User: My target is the protein YchN: MSRSLVVIANGAAYGHESLFNALRLSIALKEQQADLDLRLFLMSDAVIAGLNGQQPREGYNLQQMLEILTAQNVAVKLCKTCADARGVSGLTLVDGVEIGTLVELAQWTLAADKVLTF
My starting antibody Fv is: VH: EVQLVQSGAEVKKPGSSVKVSCKASGYTFTIFAMHWVRQAPGQGLEWIGEIEPRYGDTNYNQKFKDRATLTVDKSTSTAYMELSSLRSEDTAVYYCARMIRIFVPLKNGNIWGQGTLVTVSS VL: DIQMTQSPSSVSASVGDRVTITCKASQGISDSLAWYQQKPGKSPKLLIYATGILGSGVPSRFSDSGSGTDFTLTISSLQPEDFATYFCQQLYSYPFTFGGGTKVEIK

The two are predicted to dock like this:
């Protein structure tokens, strides 16, 4: 029976490392335990990282990290309210990233063995 | 197993073009940029450019910008590097490589093809 | 372009020796650096990222240190299979430049 883990990330894309750290820990967890039920929910400014077409010239690439996570079968959702407020909802998202609701996050949180917030 | 298998050695005359292929297997081709690097005999490594397979976006070393063309065929998971207006100083082994720009703890982070010798001589 | 200055250009060493290779970036690259090993006639092989993460199948005698501009690759106890040429590469900004290489030779 695999464990379940929810990662909630609030940190802004680029310029801050909180979101980067959430994503790289998530990848490391799946590398150590491939059958881990890991779910990632992006809130606040983190929802910007869900936009397709990111081409950072320096440092890390958050789109690539999200694509790695979806290839590892990690569910990745952006908070609908947060995405709407930032104009993200009408734009093309990274493959495998979906819009999710606070109700879904609450359900994930209540069912998870561990919840981490960044 | 992640593998990058390149096309065979080529002998070319000055002024002609060469197109080297790189077939990827063992991973989701579209997630990772494909890089091209060359190494002249007895010399160091020189980065030519990269292509992101999903949308075909490229970034070139300015030295090669006017002569190098990077493309992909997503349906065959194959990347291509074409170098035109060849000169004798373009004689080198050309490598494709999957590289990760960020600190991602993957088992097979950076993987290189076996190399393709391109000899330019009259 | 970010220049990567690698030293020494060569080193003569015996099995069991500790070998240290340095790489200096012309500007800050954070931890965005990779080390490669290349044997004659072969393609480069990833050894270690500047974060300390070893490449697949790479033994723990390889370690790195540094950040920003100054980076060091250390081989704690040289083995016969470690005689090769070593390169650093920055992956911070385009173009992704390499160091000039360090040849580790049998003494």
């Amino acid at each position: 029976m695999s464990r379940s883990l929810v990662v909630i990330a609030n940190g802004a894309a680029y310029g801050h490392e909180s979101l980067f750290n959430a994503l790289r820990l998530s990848i490391a967890l799946k590398e150590q335990q491939a059958d881990l039920d890991l779910r990632l929910f992006l809130m606040s400014d983190a929802v910007i990282a869900g936009l397709n077409g990111q081409q950072p010239r320096e440092g890390y690439n958050l789109q690539q990290m999200l694509e790695i996570l979806t290839a590892q079968n990690v569910a990745v959702k952006l908070c609908k309210t947060c995405a709407d407020a930032r104009g993200v909802s009408g734009l093309t998202l990274v493959d495998g990233v979906e819009i999710g609701t606070l109700v879904e996050l609450a359900q994930w949180t209540l069912a998870a063995d561990k919840v981490l917030t960044f | 197993e992640v593998q990058l298998v390149q096309s065979g050695a080529e002998v070319k005359k000055p002024g002609s073009s060469v197109k080297v292929s790189c077939k990827a297997s063992g991973y989701t081709f579209t997630i990772f940029a494909m890089h091209w690097v060359r190494q002249a005999p007895g010399q160091g490594l020189e980065w030519i450019g990269e292509i992101e397979p999903r949308y075909g976006d490229t970034n070139y070393n300015q030295k090669f910008k006017d002569r190098a063309t990077l493309t992909v065929d997503k349906s065959t998971s194959t990347a291509y590097m074409e170098l035109s207006s060849l000169r004798s100083e373009d004689t080198a082994v050309y490598y494709c490589a999957r590289m990760i720009r960020i600190f991602v703890p993957l088992k097979n982070g950076n993987i290189w093809g076996q190399g393709t010798l391109v000899t330019v001589s009259s | 372009d970010i220049q990567m200055t690698q030293s020494p250009s060569s080193v003569s060493a015996s099995v069991g020796d500790r070998v240290t290779i340095t790489c200096k970036a012309s500007q800050g690259i954070s931890d965005s650096l990779a080390w490669y090993q290349q044997k004659p006639g072969k393609s480069p092989k990833l050894l270690i990222y500047a974060t300390g993460i070893l490449g697949s199948g790479v033994p723990s005698r390889f370690s790195d240190s540094g950040s920003g501009t100054d980076f060091t690759l250390t081989i704690s106890s040289l083995q016969p299979e470690d005689f090769a040429t070593y390169f650093c590469q920055q992956l911070y900004s385009y173009p992704f430049t390499f160091g000039g290489g360090t040849k580790v030779e049998i003494k």
Where does it sit?

Expert: It covers a helical surface that includes F20, I27, M65 and I68, along with neighboring, largely polar loops. All structures and outcomes here are computed, not measured. HC and LC mark the antibody's heavy and light chains, each numbered sequentially; residues without a prefix are the target's.

User: In CDR-H3, HC I102 rests against M65, and HC P105 against I27 and A28. Do HC I102Y and HC P105K together improve, impair or maintain binding?

Expert: They likely impair it severely. Neither new side chain can be placed reliably, so contacts offer no explanation.

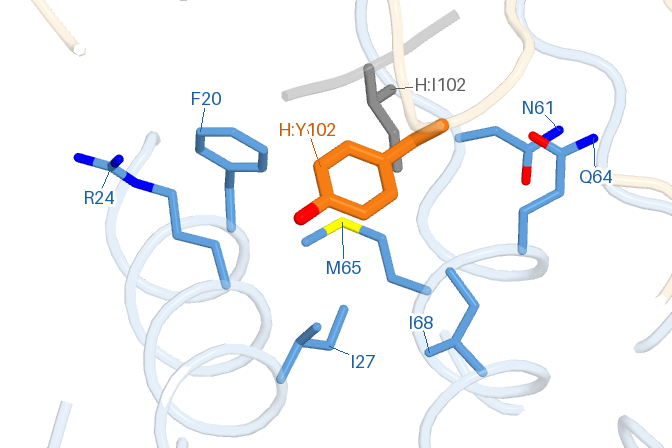
HC I102Y is shown with the old side chain gray, the new one orange, and target residues including F20, M65 and I68 blue. Here and below, any dashes link polar atoms that lie close in one sampled model; only those that persist from model to model count as bonds in the text.

User: HC R101 in CDR-H3 hydrogen-bonds to the P56 backbone. Is HC R101K beneficial, detrimental or neutral?

Expert: Neutral, by prediction, so it is not kept. Lysine finds no lasting contact, and the hydrogen bonds from HC D57 to Q55 and LC Y92 to G59 also disappear. The arginine's bond seems dispensable.

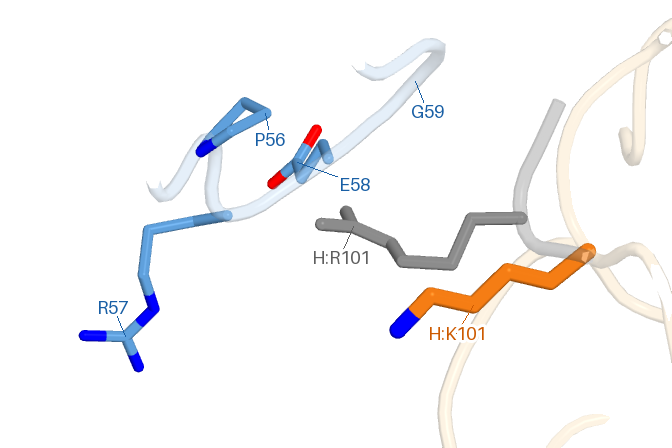
HC R101K is shown with target P56, R57, E58 and G59.

User: HC R54 in CDR-H2 forms salt bridges with E67 and D95. LC Y92 in CDR-L3 touches and hydrogen-bonds to E58 and G59. Do HC R54K and LC Y92E raise, lower or preserve binding?

Expert: They raise predicted binding, and both carry forward. Lysine keeps the salt bridges, while the glutamate has no stable partner. The HC I31 backbone gains a hydrogen bond to Q64, and HC Y55 gains one to Q63. These may outweigh the lost light-chain contacts, but neither mutation can be credited alone.

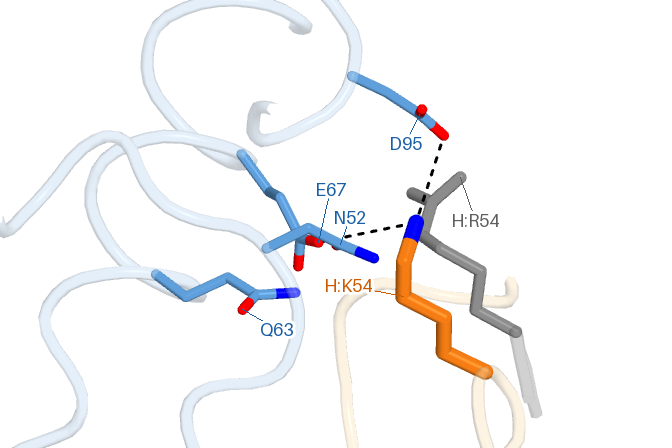
HC R54K is shown with target N52, Q63, E67 and D95.

User: HC F103 in CDR-H3 lies against F20. What is your estimate for HC F103P?

Expert: It likely improves binding, giving the best design so far. Proline touches both F20 and Y60, and its backbone hydrogen-bonds to R24. HC I102 also settles against Y60 and M65, and HC L106 against I68. Proline restricts the backbone, which may hold the loop in a shape that fits this hydrophobic patch.

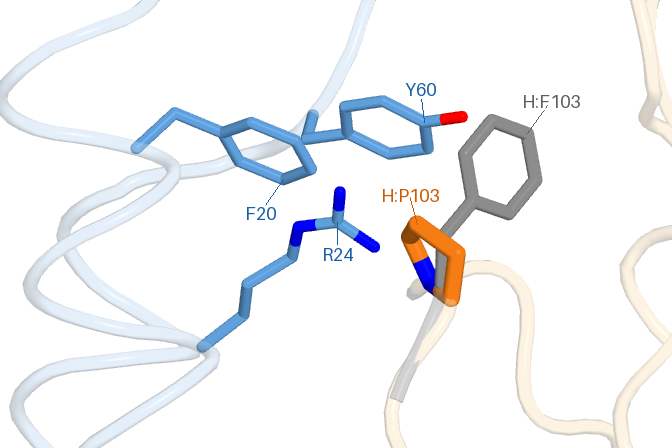
HC F103P is shown with target F20, R24 and Y60.

User: HC I31 in CDR-H1 contacts E67 and I68, with a backbone hydrogen bond to Q64. HC R101 now only grazes Y60. How would you label HC I31L with HC R101L?

Expert: Strongly detrimental in the prediction. HC L31 retains Q64 and E67 but loses I68, while HC L101 still grazes Y60. Leucine may fit the helix less well, though so small a contact change hardly explains the drop.

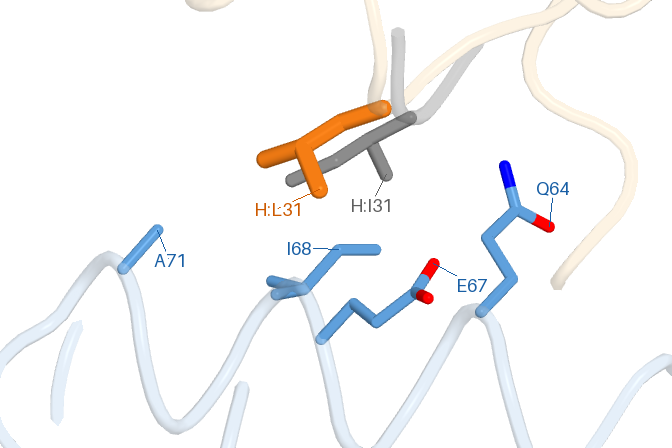
HC I31L is shown with target Q64, E67, I68 and A71.

User: HC I102 meets Y60 and M65, while HC P103 meets F20, Y60 and R24. Which way do HC I102F and HC P103E move binding?

Expert: They are predicted to lower it sharply. Phenylalanine leaves M65 to lie along G59, Y60 and N61, glutamate merely brushes F20, and HC D57 loses its bond to Q55. Extra bulk, a charge beside aromatic rings, or both could be responsible.

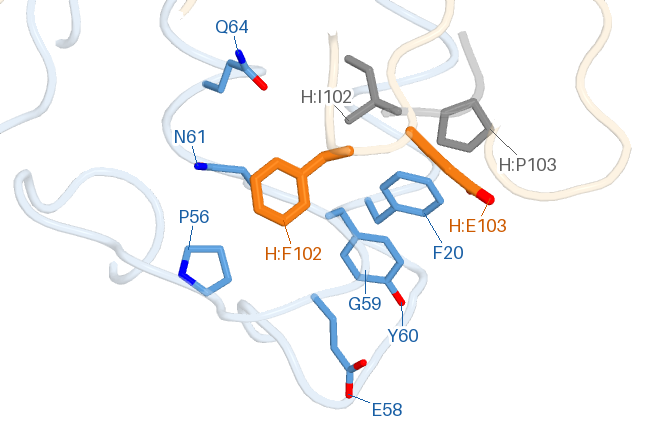
HC I102F and HC P103E are shown with target residues including F20, G59, Y60 and N61.

User: HC Y55 in CDR-H2 hydrogen-bonds to Q63. Estimate the effect of HC Y55D with HC P103M, which replaces the proline against F20 and Y60.

Expert: The pair likely impairs binding. Aspartate makes no lasting contact, and methionine keeps only the backbone bond to R24. HC D57 also loses Q55, and HC I102 loses Y60. Both loops appear to loosen, so either mutation may contribute.

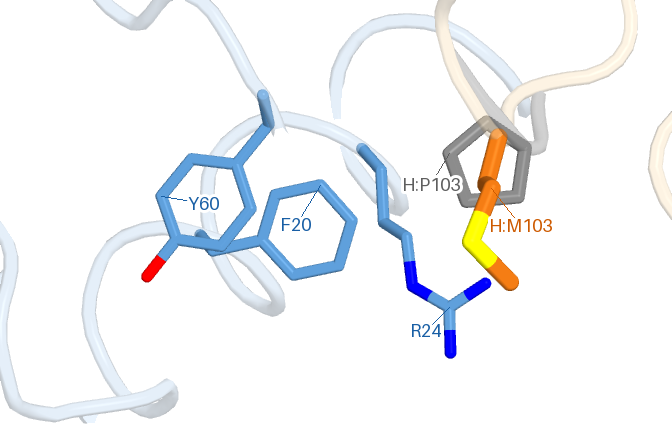
HC P103M is shown with target F20, R24 and Y60.

User: HC D57 in CDR-H2 hydrogen-bonds to Q55, while HC I100 in CDR-H3 has no regular target partner. Which label fits HC D57T with HC I100V?

Expert: Beneficial, as modelled, and this variant becomes the best design so far. Threonine keeps the Q55 bond, and valine remains uninvolved. HC Y55 now leans on Q55 and hydrogen-bonds to the G53 backbone. An uncharged neighbor may help the tyrosine settle, though valine could act indirectly.

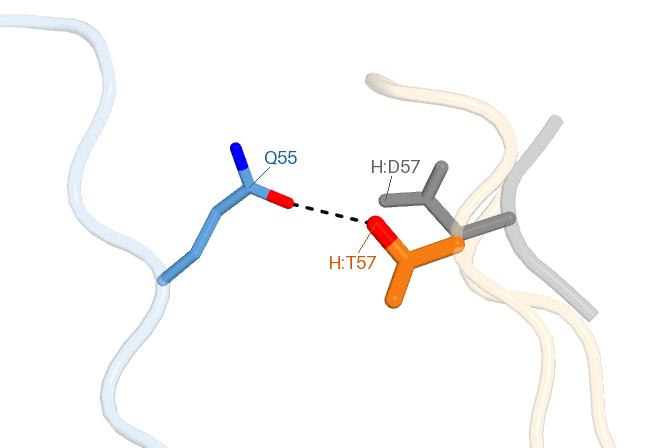
HC D57T is shown with target Q55.

User: HC R101 still skims Y60. In this background, does HC R101K raise, lower or preserve binding?

Expert: It preserves predicted binding, and arginine stays. Lysine skims Y60 too, suggesting that either cation serves at this marginal contact.

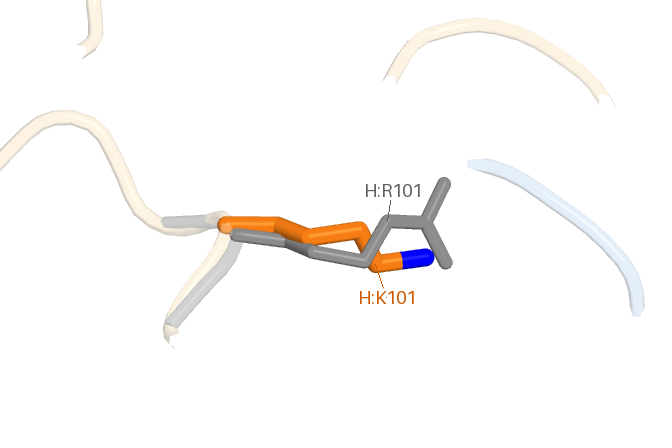
HC R101K is shown with no target residue near enough to draw.

User: HC P103 sits against F20 and Y60 and bonds to R24. What do you expect from HC P103A alone?

Expert: It likely impairs binding. Alanine retains the backbone bond to R24 but loses both aromatic contacts. That bond alone seems insufficient, so proline's ring probably contributes packing, rigidity or both.

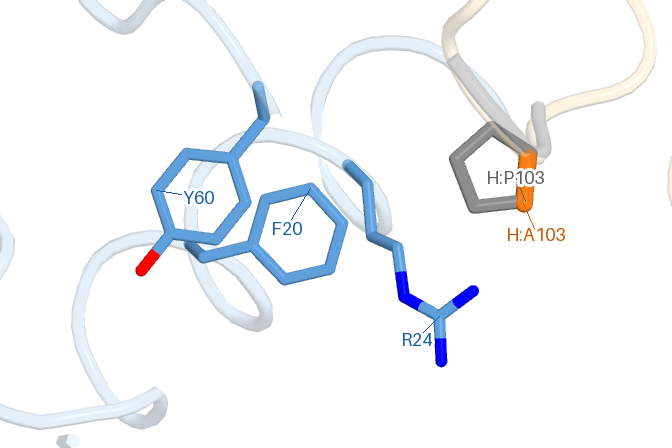
HC P103A is shown with target F20, R24 and Y60.

User: HC E52 in CDR-H2 has no persistent target contact. Choose a label for HC E52M with HC P103F, which replaces that same proline.

Expert: Strongly detrimental, by prediction. Methionine finds no partner, and phenylalanine keeps only F20. HC Y55 and HC T57 lose Q55, HC I102 loses Y60, and LC E92 approaches the like-charged E58. New contacts from HC R101 to G59 and LC S93 to E58 apparently cannot compensate. This fits the earlier preference for proline, though HC E52M may add harm.

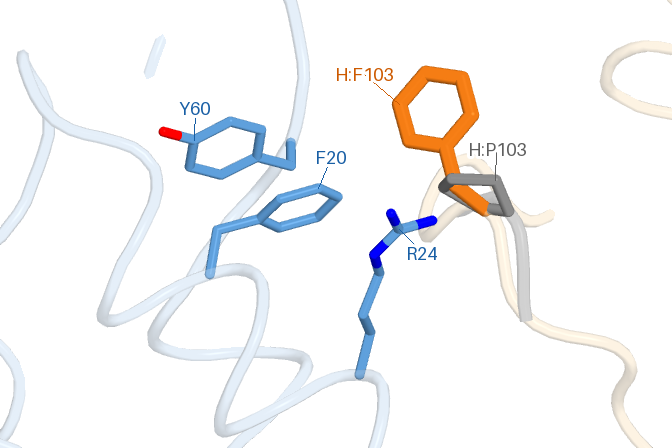
HC P103F is shown with target F20, R24 and Y60.

User: Neither HC N108 in CDR-H3 nor LC L54 in CDR-L2 consistently touches the target. What do HC N108D and LC L54R do to binding?

Expert: They are expected to preserve it, and neither is adopted. The new residues also lack stable contacts, which probably explains why their charges matter little.

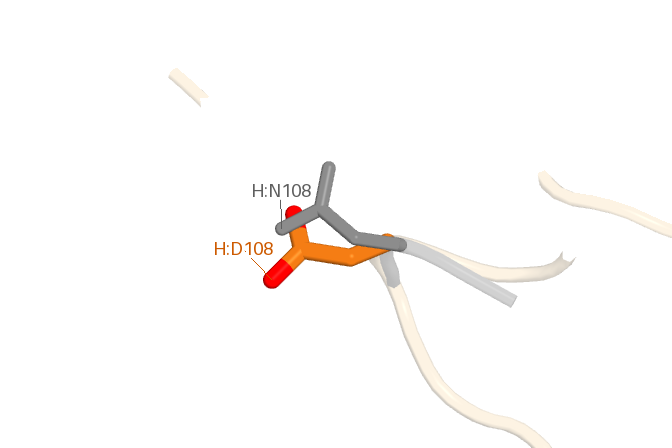
HC N108D is shown with no target residue near enough to draw.

User: HC I31 contacts Q64, E67 and I68, and HC I102 spans Y60 and M65. Do HC I31V and HC I102T improve, impair or maintain binding?

Expert: They likely impair it greatly. Valine keeps E67 and I68 but loses the backbone bond to Q64, while threonine keeps only M65. HC Y55 loses G53, Q55 and Q63, although contacts form elsewhere, including a hydrogen bond from LC D31 to Y60. The smaller side chains may let the antibody shift, but their effects cannot be separated.

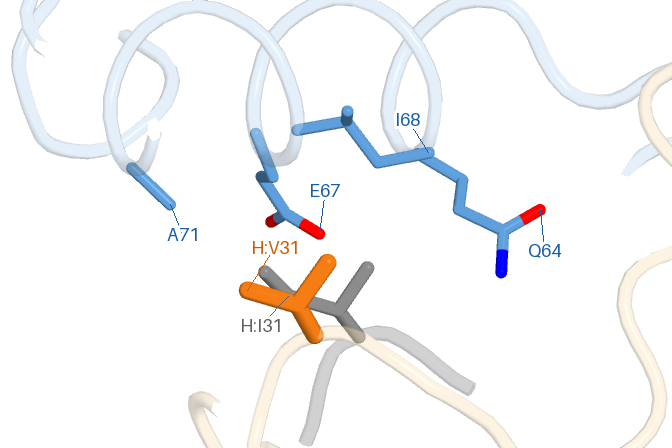
HC I31V is shown with target Q64, E67, I68 and A71.

User: HC P105 rests on A28. Is HC P105Q beneficial, detrimental or neutral?

Expert: Detrimental, as modelled. Glutamine gives up A28 and only brushes E31. A flexible polar chain probably suits this small nonpolar spot less than proline does.

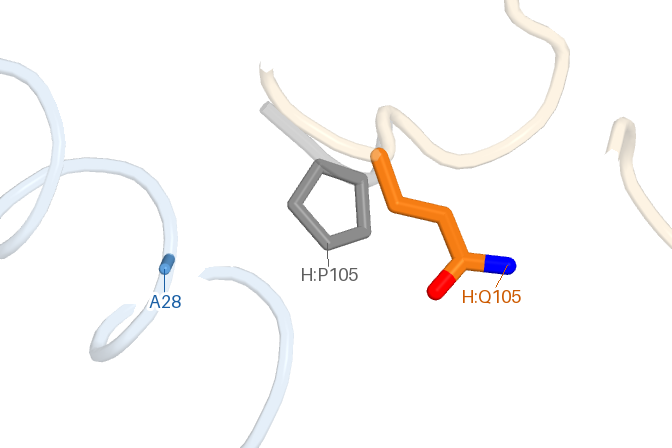
HC P105Q is shown with target A28.

User: Which design is best overall, and what does this target want?

Expert: The best carries HC R54K, HC D57T, HC I100V, HC F103P and LC Y92E: VH: EVQLVQSGAEVKKPGSSVKVSCKASGYTFTIFAMHWVRQAPGQGLEWIGEIEPKYGTTNYNQKFKDRATLTVDKSTSTAYMELSSLRSEDTAVYYCARMVRIPVPLKNGNIWGQGTLVTVSS VL: DIQMTQSPSSVSASVGDRVTITCKASQGISDSLAWYQQKPGKSPKLLIYATGILGSGVPSRFSDSGSGTDFTLTISSLQPEDFATYFCQQLESYPFTFGGGTKVEIK

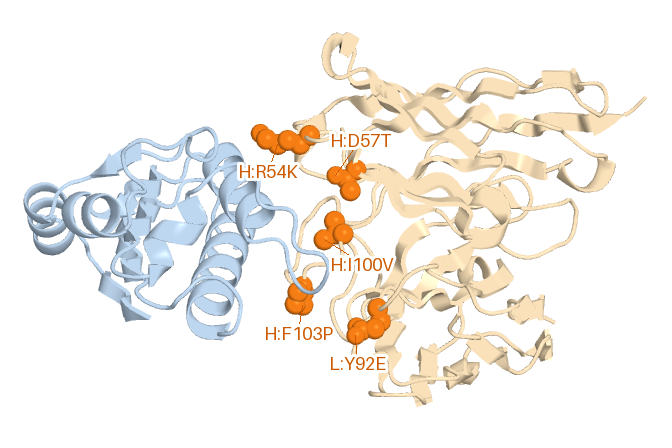
The whole complex is shown with the target pale blue, the antibody pale orange, and side chains that differ from the start as orange spheres.

Its predicted binding is far better than the starting design's, with moderate confidence in the interface.

The predictions favor a compact, nonpolar CDR-H3 tip. The clearest preferences are HC P103 against F20 and Y60, with its backbone bonded to R24, and HC P105 against A28. Paired mutations more tentatively support HC I102 against Y60 and M65, and HC I31 against E67 and I68.

In CDR-H2, the favored design offers a positive charge to E67 and D95 through HC K54, and uncharged hydrogen-bonding groups to the loop around Q55 through HC Y55 and HC T57. The predictions argue against replacing either proline, reshaping those isoleucines, or putting charged or polar side chains on the hydrophobic patch.